# Designing a minibinder against a bacterial Cu-Zn superoxide dismutase

An arginine reaches out from a β-strand of this bacterial Cu-Zn superoxide dismutase, with a second arginine nearby and valine, glycine and threonine across the adjoining sheet. This is the site addressed by an 80-residue minibinder. All structures here are computed, as is every verdict on whether binding rises, falls or holds; nothing is measured.

Target sequence: MGKVLAAAVLVTLMTMGAAAKDKMEKKVVELKNAKGETVGTATLSASAKGGTKIQLRVKNLPPGEHAIHVHEKPVCEGPAFTSAGAHLNPGKKQHGLQNPQGHHMGDMVNFTVKKNGTSRETINASFPYTKESAIFANGGTALMIHAKADDHKTDPSGNAGDRIACGVIQ

Starting binder: QLNLPVSIEIVFAKDTGIVFFFIDDKKDDIIHLVKLPLKNGKLPLSEDEFVEKYGREFPDVPKEALRLGYRAAVETVKAN

This is the structural model for those sequences.
């Protein structure tokens, strides 16, 4: 509306005050494998650069590189975790951080599990960490670890293989 | 060497309880993970019970480290 500009001076003062006070608490996602055993946690918080910081702490996973993604439904029913649905994709784009037609909002870089089956990494994801973020929409989403690395190019899943650990983001 | 330097990271998760990560400081590796669901908002074991149980299961973790980890978990629960 064109008259919003005069009201925008007044609205800017109110929205600036409201926006400045709307900080999200950290959220902890418990990660469970296909057998329902706890394999670790992911601690989500706001990144200083406007995305989401994920502090990952896992044990008892296969060594090597693994894909990690946000899936659209907050349901982690093992052993296959098909209940979590597809990758979170409100923008209706293709999979892949390196795909010209990408990417899914839930797409992230790979992480490494050491030969002893553990990982302690911080992942910076591009999706926002706010109450309005799609990761909290529709009752929430799921954080999913896959058996293989994401190739970052191939729709719909980056050839990441089976879903091996899952946790609900709410 | 059973007396490896061990650090403890504690993560509080409201619906899960306390998750302990025992870390070999030399290798920067997670060596043990313990999940303790809370009972009525409190840890389900006393300090002595925790140290006895996990001292037996984790002979590579000094009992002093187990006690310190437990006490930190109590403070973490109180703060949340």

The two arginines are target R57 and R120. In the starting model, binder E9 forms salt bridges with both, while binder V11, A13, V19 and F21 cover the sheet around target V28, G40 and T41. Binder D28 and D29 pair with target R120 and K114, and binder K35 with target E30. Each mutant is built from the current lead, the best design so far, and compared with it.

## 1. Position 2

The swap is L to S at position 2, a loop residue with no lasting target contact. Introduce it and what you get is essentially no shift in predicted binding. Serine also stays clear of the target, which probably explains the indifference. The starting design remains the lead.

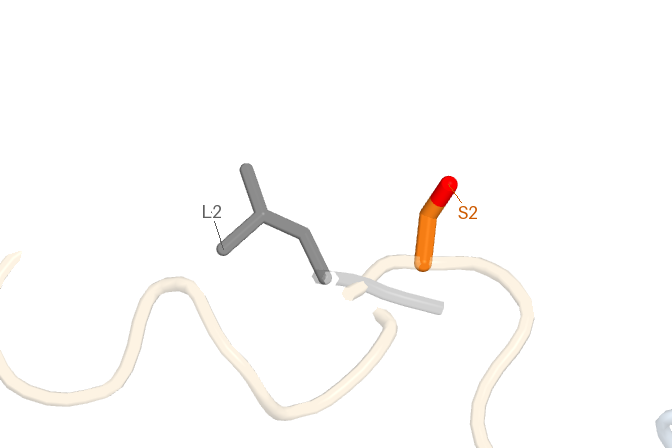
L to S at position 2, with no target residue near enough to draw; close-ups show old side chains in gray, new ones in orange and target residues in blue. The close-ups each come from a single predicted structure, whose polar contacts are dashed; a bond that most other predictions lack is treated as absent in the text.

## 2. Positions 9, 21 and 28

Three changes are made: E to L at position 9, F to M at position 21 and D to K at position 28. E9 pairs with both target arginines, F21 lies against target G40, T41 and R57, and D28 pairs with target R120 and hydrogen-bonds through backbone to K114.

The predicted outcome is a steep decline, with no dependable docking. Removing two acids and adding a lysine beside basic residues is a plausible cause, but the lost ring could also matter. None of the swaps is kept.

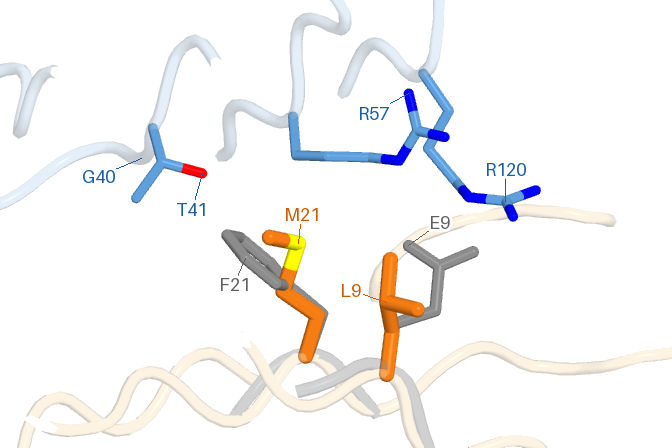
E to L at position 9 and F to M at position 21, with target G40, T41, R57 and R120.

## 3. Position 21

This mutant carries F to W at position 21, in the second strand, where phenylalanine covers target G40, T41 and R57. It is classed as affinity-enhancing in the prediction and becomes the current lead.

Tryptophan keeps G40 and R57, extends to target V58 and K59, and hydrogen-bonds to T41. Glycine leaves room for a broad ring, and the indole offers a hydrogen-bond donor that phenylalanine lacks; both likely help.

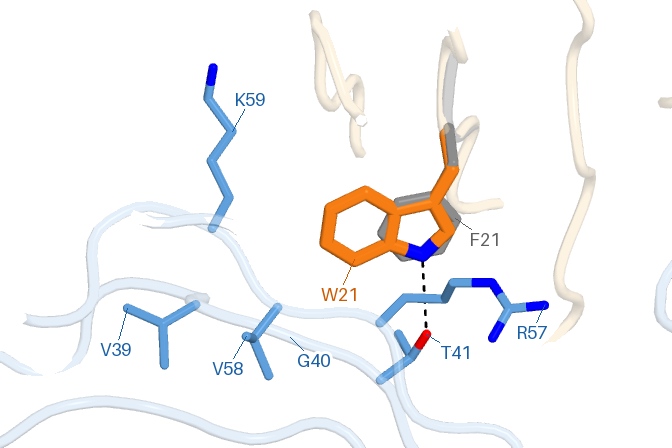
F to W at position 21, with target G40, T41, R57, V58 and K59.

## 4. Position 12

A mutant with F to Y at position 12 alters a first-strand residue that only grazes target V28. It is predicted to be the weaker binder, and the lead stands. Tyrosine grazes V28 just as before, and binder L33 gains contact with target T38. These contacts do not explain the decline.

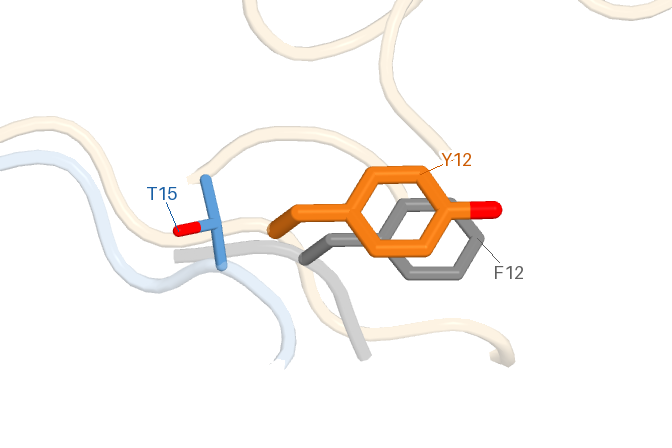
F to Y at position 12, with target T15.

## 5. Position 4

Next comes L to F at position 4, a loop residue that brushes target A8. Introduce the ring and predicted binding stays about level. Phenylalanine finds no consistent partner, but there was little contact to lose. The lead is unchanged.

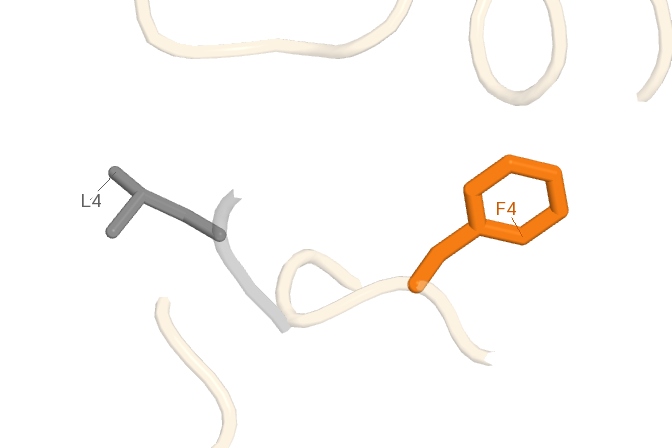
L to F at position 4, with no target residue within drawing range.

## 6. Positions 29, 30 and 35

The changes are D to A at position 29, I to E at position 30 and K to N at position 35. D29 forms a salt bridge with target K114, and I30 rests against target R57 and T118. K35 pairs with target E30 and hydrogen-bonds to T38, though it sits near the like-charged K32.

The computed outcome is a large decline, and the binder cannot be placed reliably. Losing salt bridges and a hydrophobic contact together may be too much, although no single swap can be blamed. The lead stays.

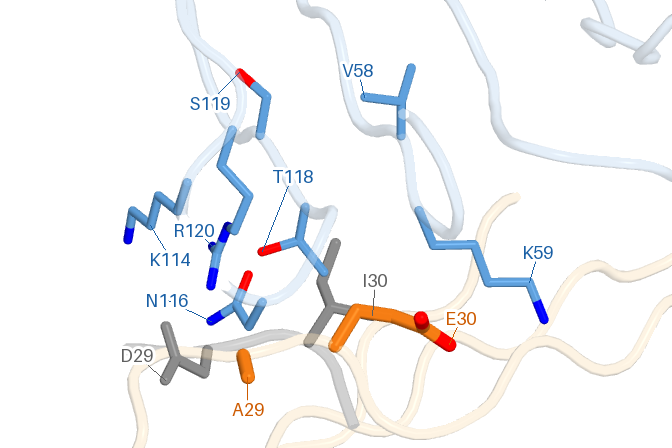
I to E at position 30 and D to A at position 29, with target K59, K114, N116, T118 and R120.

## 7. Position 9

Here the mutant is E to W at position 9, replacing the first-strand glutamate that bridges target R57 and R120. The prediction classes it as strongly affinity-reducing, with no trustworthy complex, and it is dropped.

Tryptophan can stack against arginine but cannot balance its charge. Leucine here also accompanied a large decline in mutant 2, so the acid probably matters, though the ring's bulk may add to the cost.

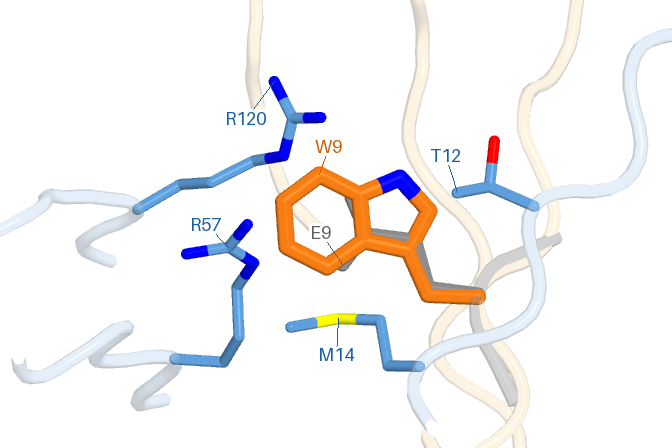
E to W at position 9, with target T12, M14, R57 and R120.

## 8. Position 11

The swap V to I at position 11 enlarges a first-strand residue that sits against target V28. This mutant is predicted to be a far weaker binder, with its placement left uncertain, and the lead holds. One extra methylene may overfill a snug fit between the sheets, but there is no reliable structure to confirm a clash.

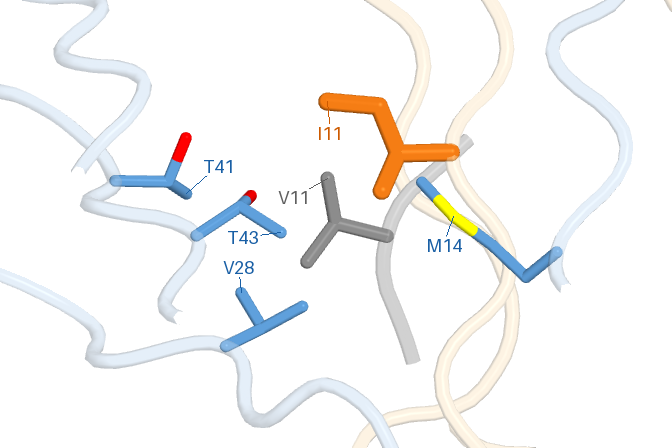
V to I at position 11, with target M14, V28, T41 and T43.

## 9. Positions 5, 25 and 28

Three loop swaps come together: P to A at position 5, D to S at position 25 and D to E at position 28. P5 skims target A7 and A8, D25 skims target L10, and D28 has its salt bridge to target R120 and backbone hydrogen bond to K114. Introduce all three and you get little shift in predicted binding, so the lead is retained.

Binder A5 still brushes target A8, S25 has no regular contact, and E28 only grazes K114 and R120. The D28 bridge thus seems dispensable here, unless the other swaps compensate.

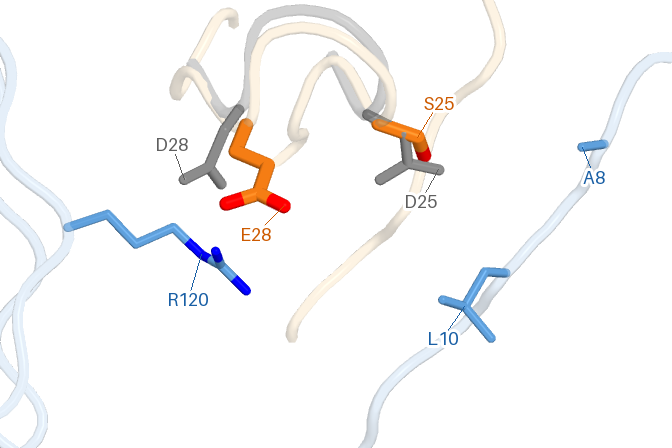
D to E at position 28 and D to S at position 25, with target A8, L10 and R120.

## 10. Position 5

One change is made: P to M at position 5, where proline lightly touches target A7 and A8. The modelled outcome is a sharp decline without a convincing bound arrangement, and the swap is discarded. The faint contacts do not account for this. Alanine was tolerated in mutant 9, so methionine's length is a likelier cause than the loss of proline.

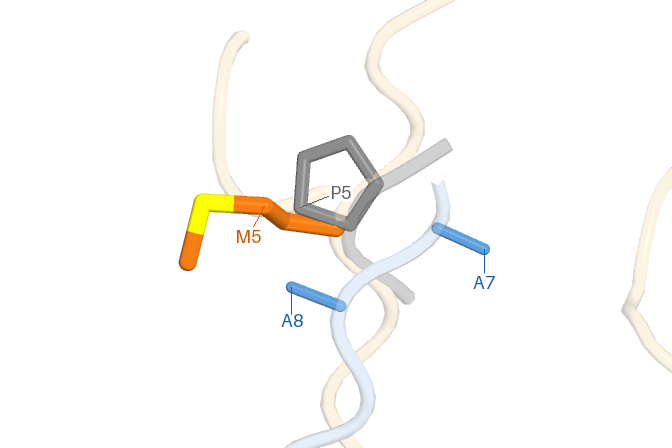
P to M at position 5, with target A7 and A8.

## 11. Position 8

This mutant has I to M at position 8, whose backbone hydrogen-bonds to the backbone of target L10 and T12. Its computed classification is affinity-reducing, leaving the lead in place.

Methionine only brushes target L10, V11 and T12, and binder I31 loses a backbone hydrogen bond to target K59. Binder K35 moves away from target K32, apparently without offsetting this. Branched isoleucine favors a strand conformation and may hold the backbone better for pairing.

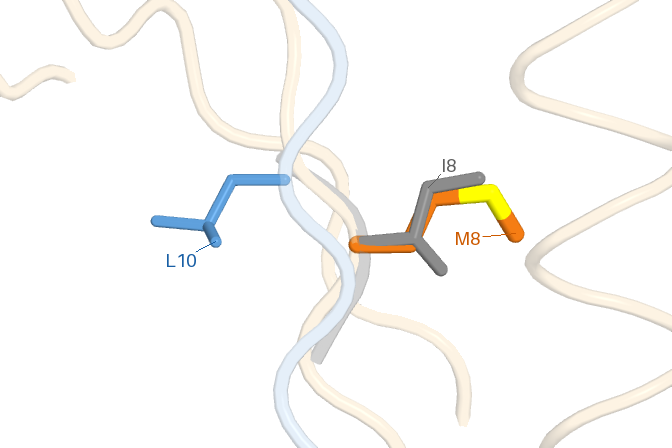
I to M at position 8, with target L10.

## 12. Position 62

The swap is P to A at position 62, in a loop with no persistent target contact. The mutant is expected to bind far more weakly, and no credible docking emerges. Contacts offer no explanation; the proline may help shape the binder's own fold. It stays in the lead.

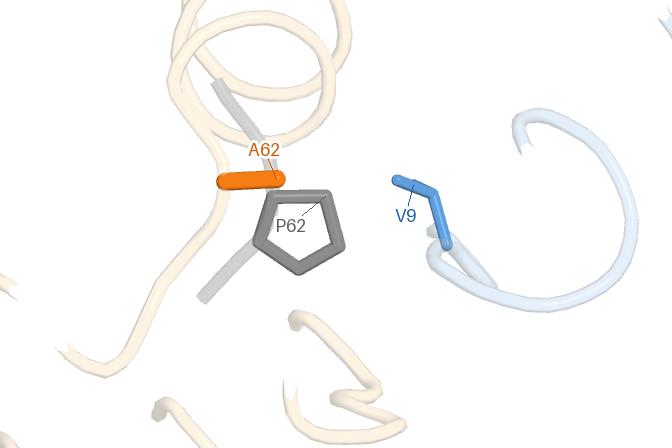
P to A at position 62, with target V9.

## 13. Positions 23, 35 and 68

This mutant combines I to Y at position 23, K to E at position 35 and L to A at position 68. I23 leans on target R120, K35 engages target E30 and T38 near K32, and L68, in the second helix, grazes target V9 and V11. Introduce these swaps and predicted binding declines, so none is kept.

Y23 lies against both arginines and hydrogen-bonds to R57. E35 holds T38 but loses the E30 bridge, and A68 is out of contact. Binder A13, I30 and I31 also lose their respective contacts with target V28, R57 and K59. These losses may outweigh whatever the tyrosine offers.

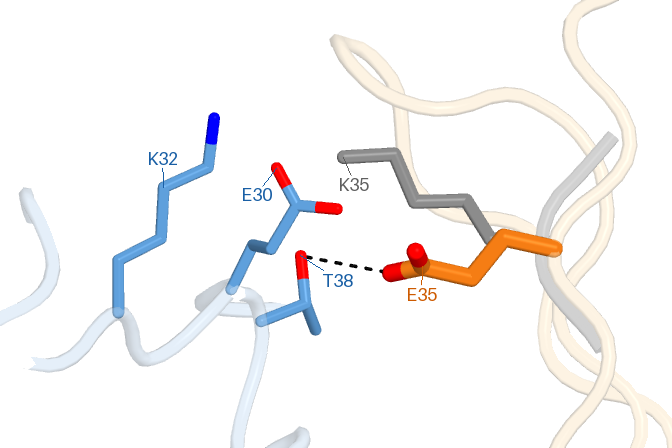
K to E at position 35, with target E30, K32 and T38.

## 14. Positions 17, 21 and 56

The changes are G to R at position 17, W to F at position 21 and R to K at position 56. Neither G17 nor R56 regularly meets the target, while W21 spans target G40, T41 and R57 through K59.

The predicted outcome is a severe decline with unresolved placement, and the lead stands. The starting design docks with F21, so that reversion is unlikely to be the whole cause. Arginine may disturb the second strand where glycine sat, but this is not tested separately.

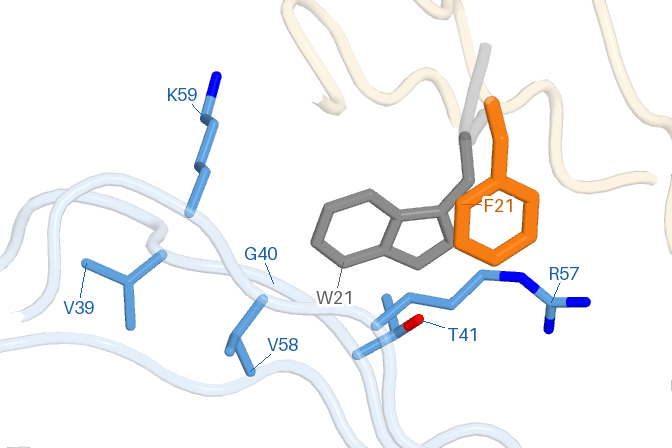
W to F at position 21, with target G40, T41, R57, V58 and K59.

## 15. Positions 4, 12 and 24

The mutant carries L to F at position 4, F to Y at position 12 and D to Y at position 24. L4 and F12 brush target A8 and V28, respectively; D24, in the second strand, has no stable contact. It is classed as strongly affinity-enhancing in the model and becomes the current lead.

F4 now rests on target V9, Y12 still grazes V28, and Y24 lies against R120 while hydrogen-bonding to both arginines. Binder D15 gains a salt bridge with target K27. Binder F20 takes over target E30 and T41 from binder T16 and V19, suggesting that the second strand has rearranged.

Tyrosine suits arginine, offering a ring to stack and a hydroxyl to accept hydrogen bonds. Since the other two swaps did not help singly, Y24 is a tempting explanation, but it is never tested alone and the gain belongs to the combination.

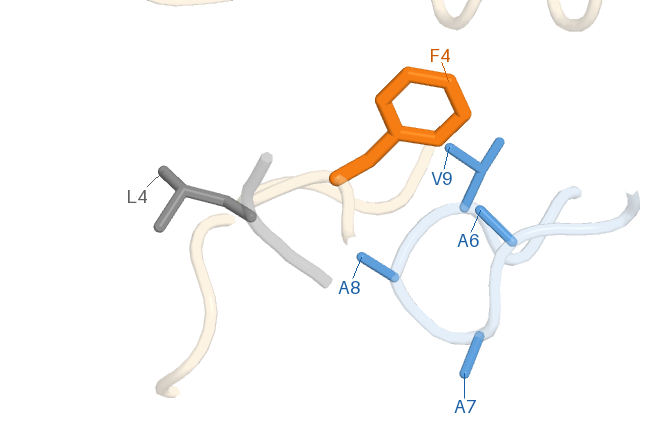
L to F at position 4, with target A6, A7, A8 and V9.

## 16. Position 30

The swap I to P at position 30 alters a loop residue lying against target R57, K59 and T118. The mutant is predicted to be the stronger binder and takes over as lead.

The binder shifts, and proline settles against target T118 and S119. Binder D28 regains its R120 salt bridge and D29 presses against target K114, while binder A72 leaves target V11. Proline probably stiffens the loop in a shape that presents both acids well.

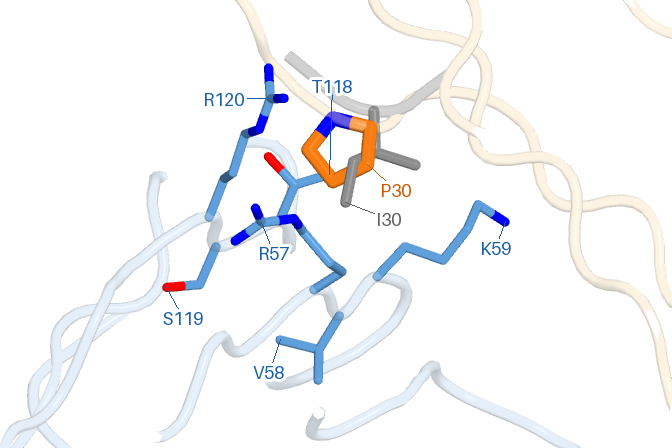
I to P at position 30, with target R57, K59, T118, S119 and R120.

## 17. Positions 14, 33 and 35

The swaps are K to R at position 14, L to I at position 33 and K to V at position 35. K14 skims target E25, L33 skims target T38 through G40 and K59, and K35 lies against and pairs with target E30, close to K32. Introduce them and you get a decline in predicted binding; the lead is kept.

The binder moves, with R14 brushing target M16, I33 against K59 and V35 against T38. Every mutant that replaces K35 declines, suggesting its salt bridge matters, but each carries other swaps too.

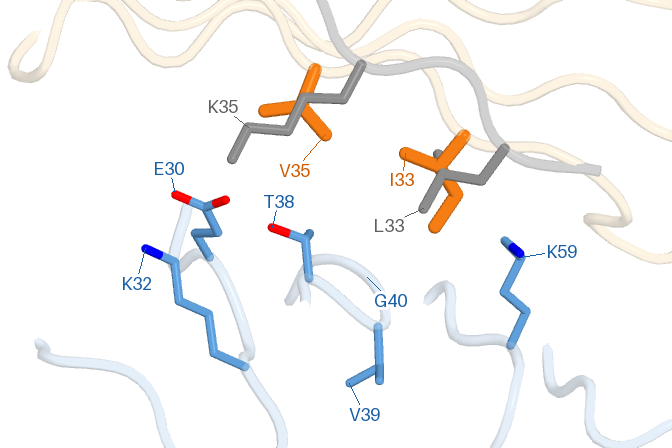
K to V at position 35 and L to I at position 33, with target E30, K32, T38 and K59.

## What this target wants

The best design is mutant 16, predicted to bind far better than the start and modelled with a confident interface. It carries L to F at position 4, F to Y at position 12, F to W at position 21, D to Y at position 24 and I to P at position 30.

Final binder: QLNFPVSIEIVYAKDTGIVFWFIYDKKDDPIHLVKLPLKNGKLPLSEDEFVEKYGREFPDVPKEALRLGYRAAVETVKAN

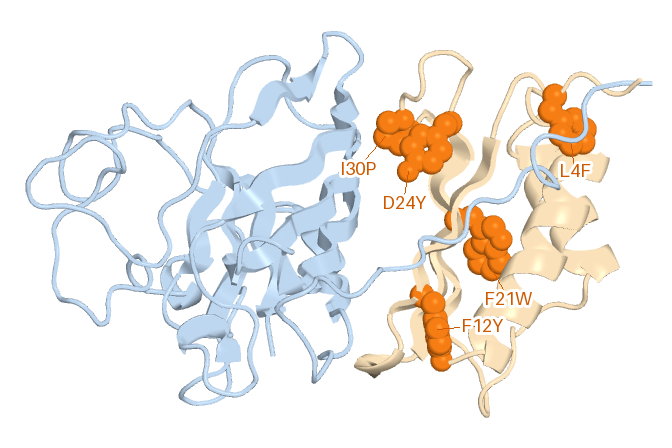
The final complex, with the target in pale blue, the binder in pale orange and side chains that differ from the start as orange spheres.

The predictions favor meeting target R57 and R120 with an acid at binder position 9, accompanied by Y24 and D28. They favor small hydrophobic residues, V11 and A13, over target V28, and aromatic rings across target E30, G40, T41 and R57. In the final model those rings are binder F20 and F22. W21 helps when introduced but is no longer among the main contacts, so its present role is uncertain.

At the edges, the models favor binder P30 against target T118 and S119, and complementary charges: binder D15 with target K27, D29 with K114, and K35 with E30. D29 also hydrogen-bonds to target N116. Binder L2 touches target M1 and G2, though it was replaceable in the starting design.

The predictions argue against hydrophobic replacements for E9, extra bulk at position 11 and methionine at position 5 or 8. Replacing K35 also looks risky, on less direct evidence. Distance from the interface does not make a swap safe: binder P62 is best left alone despite making no steady contact.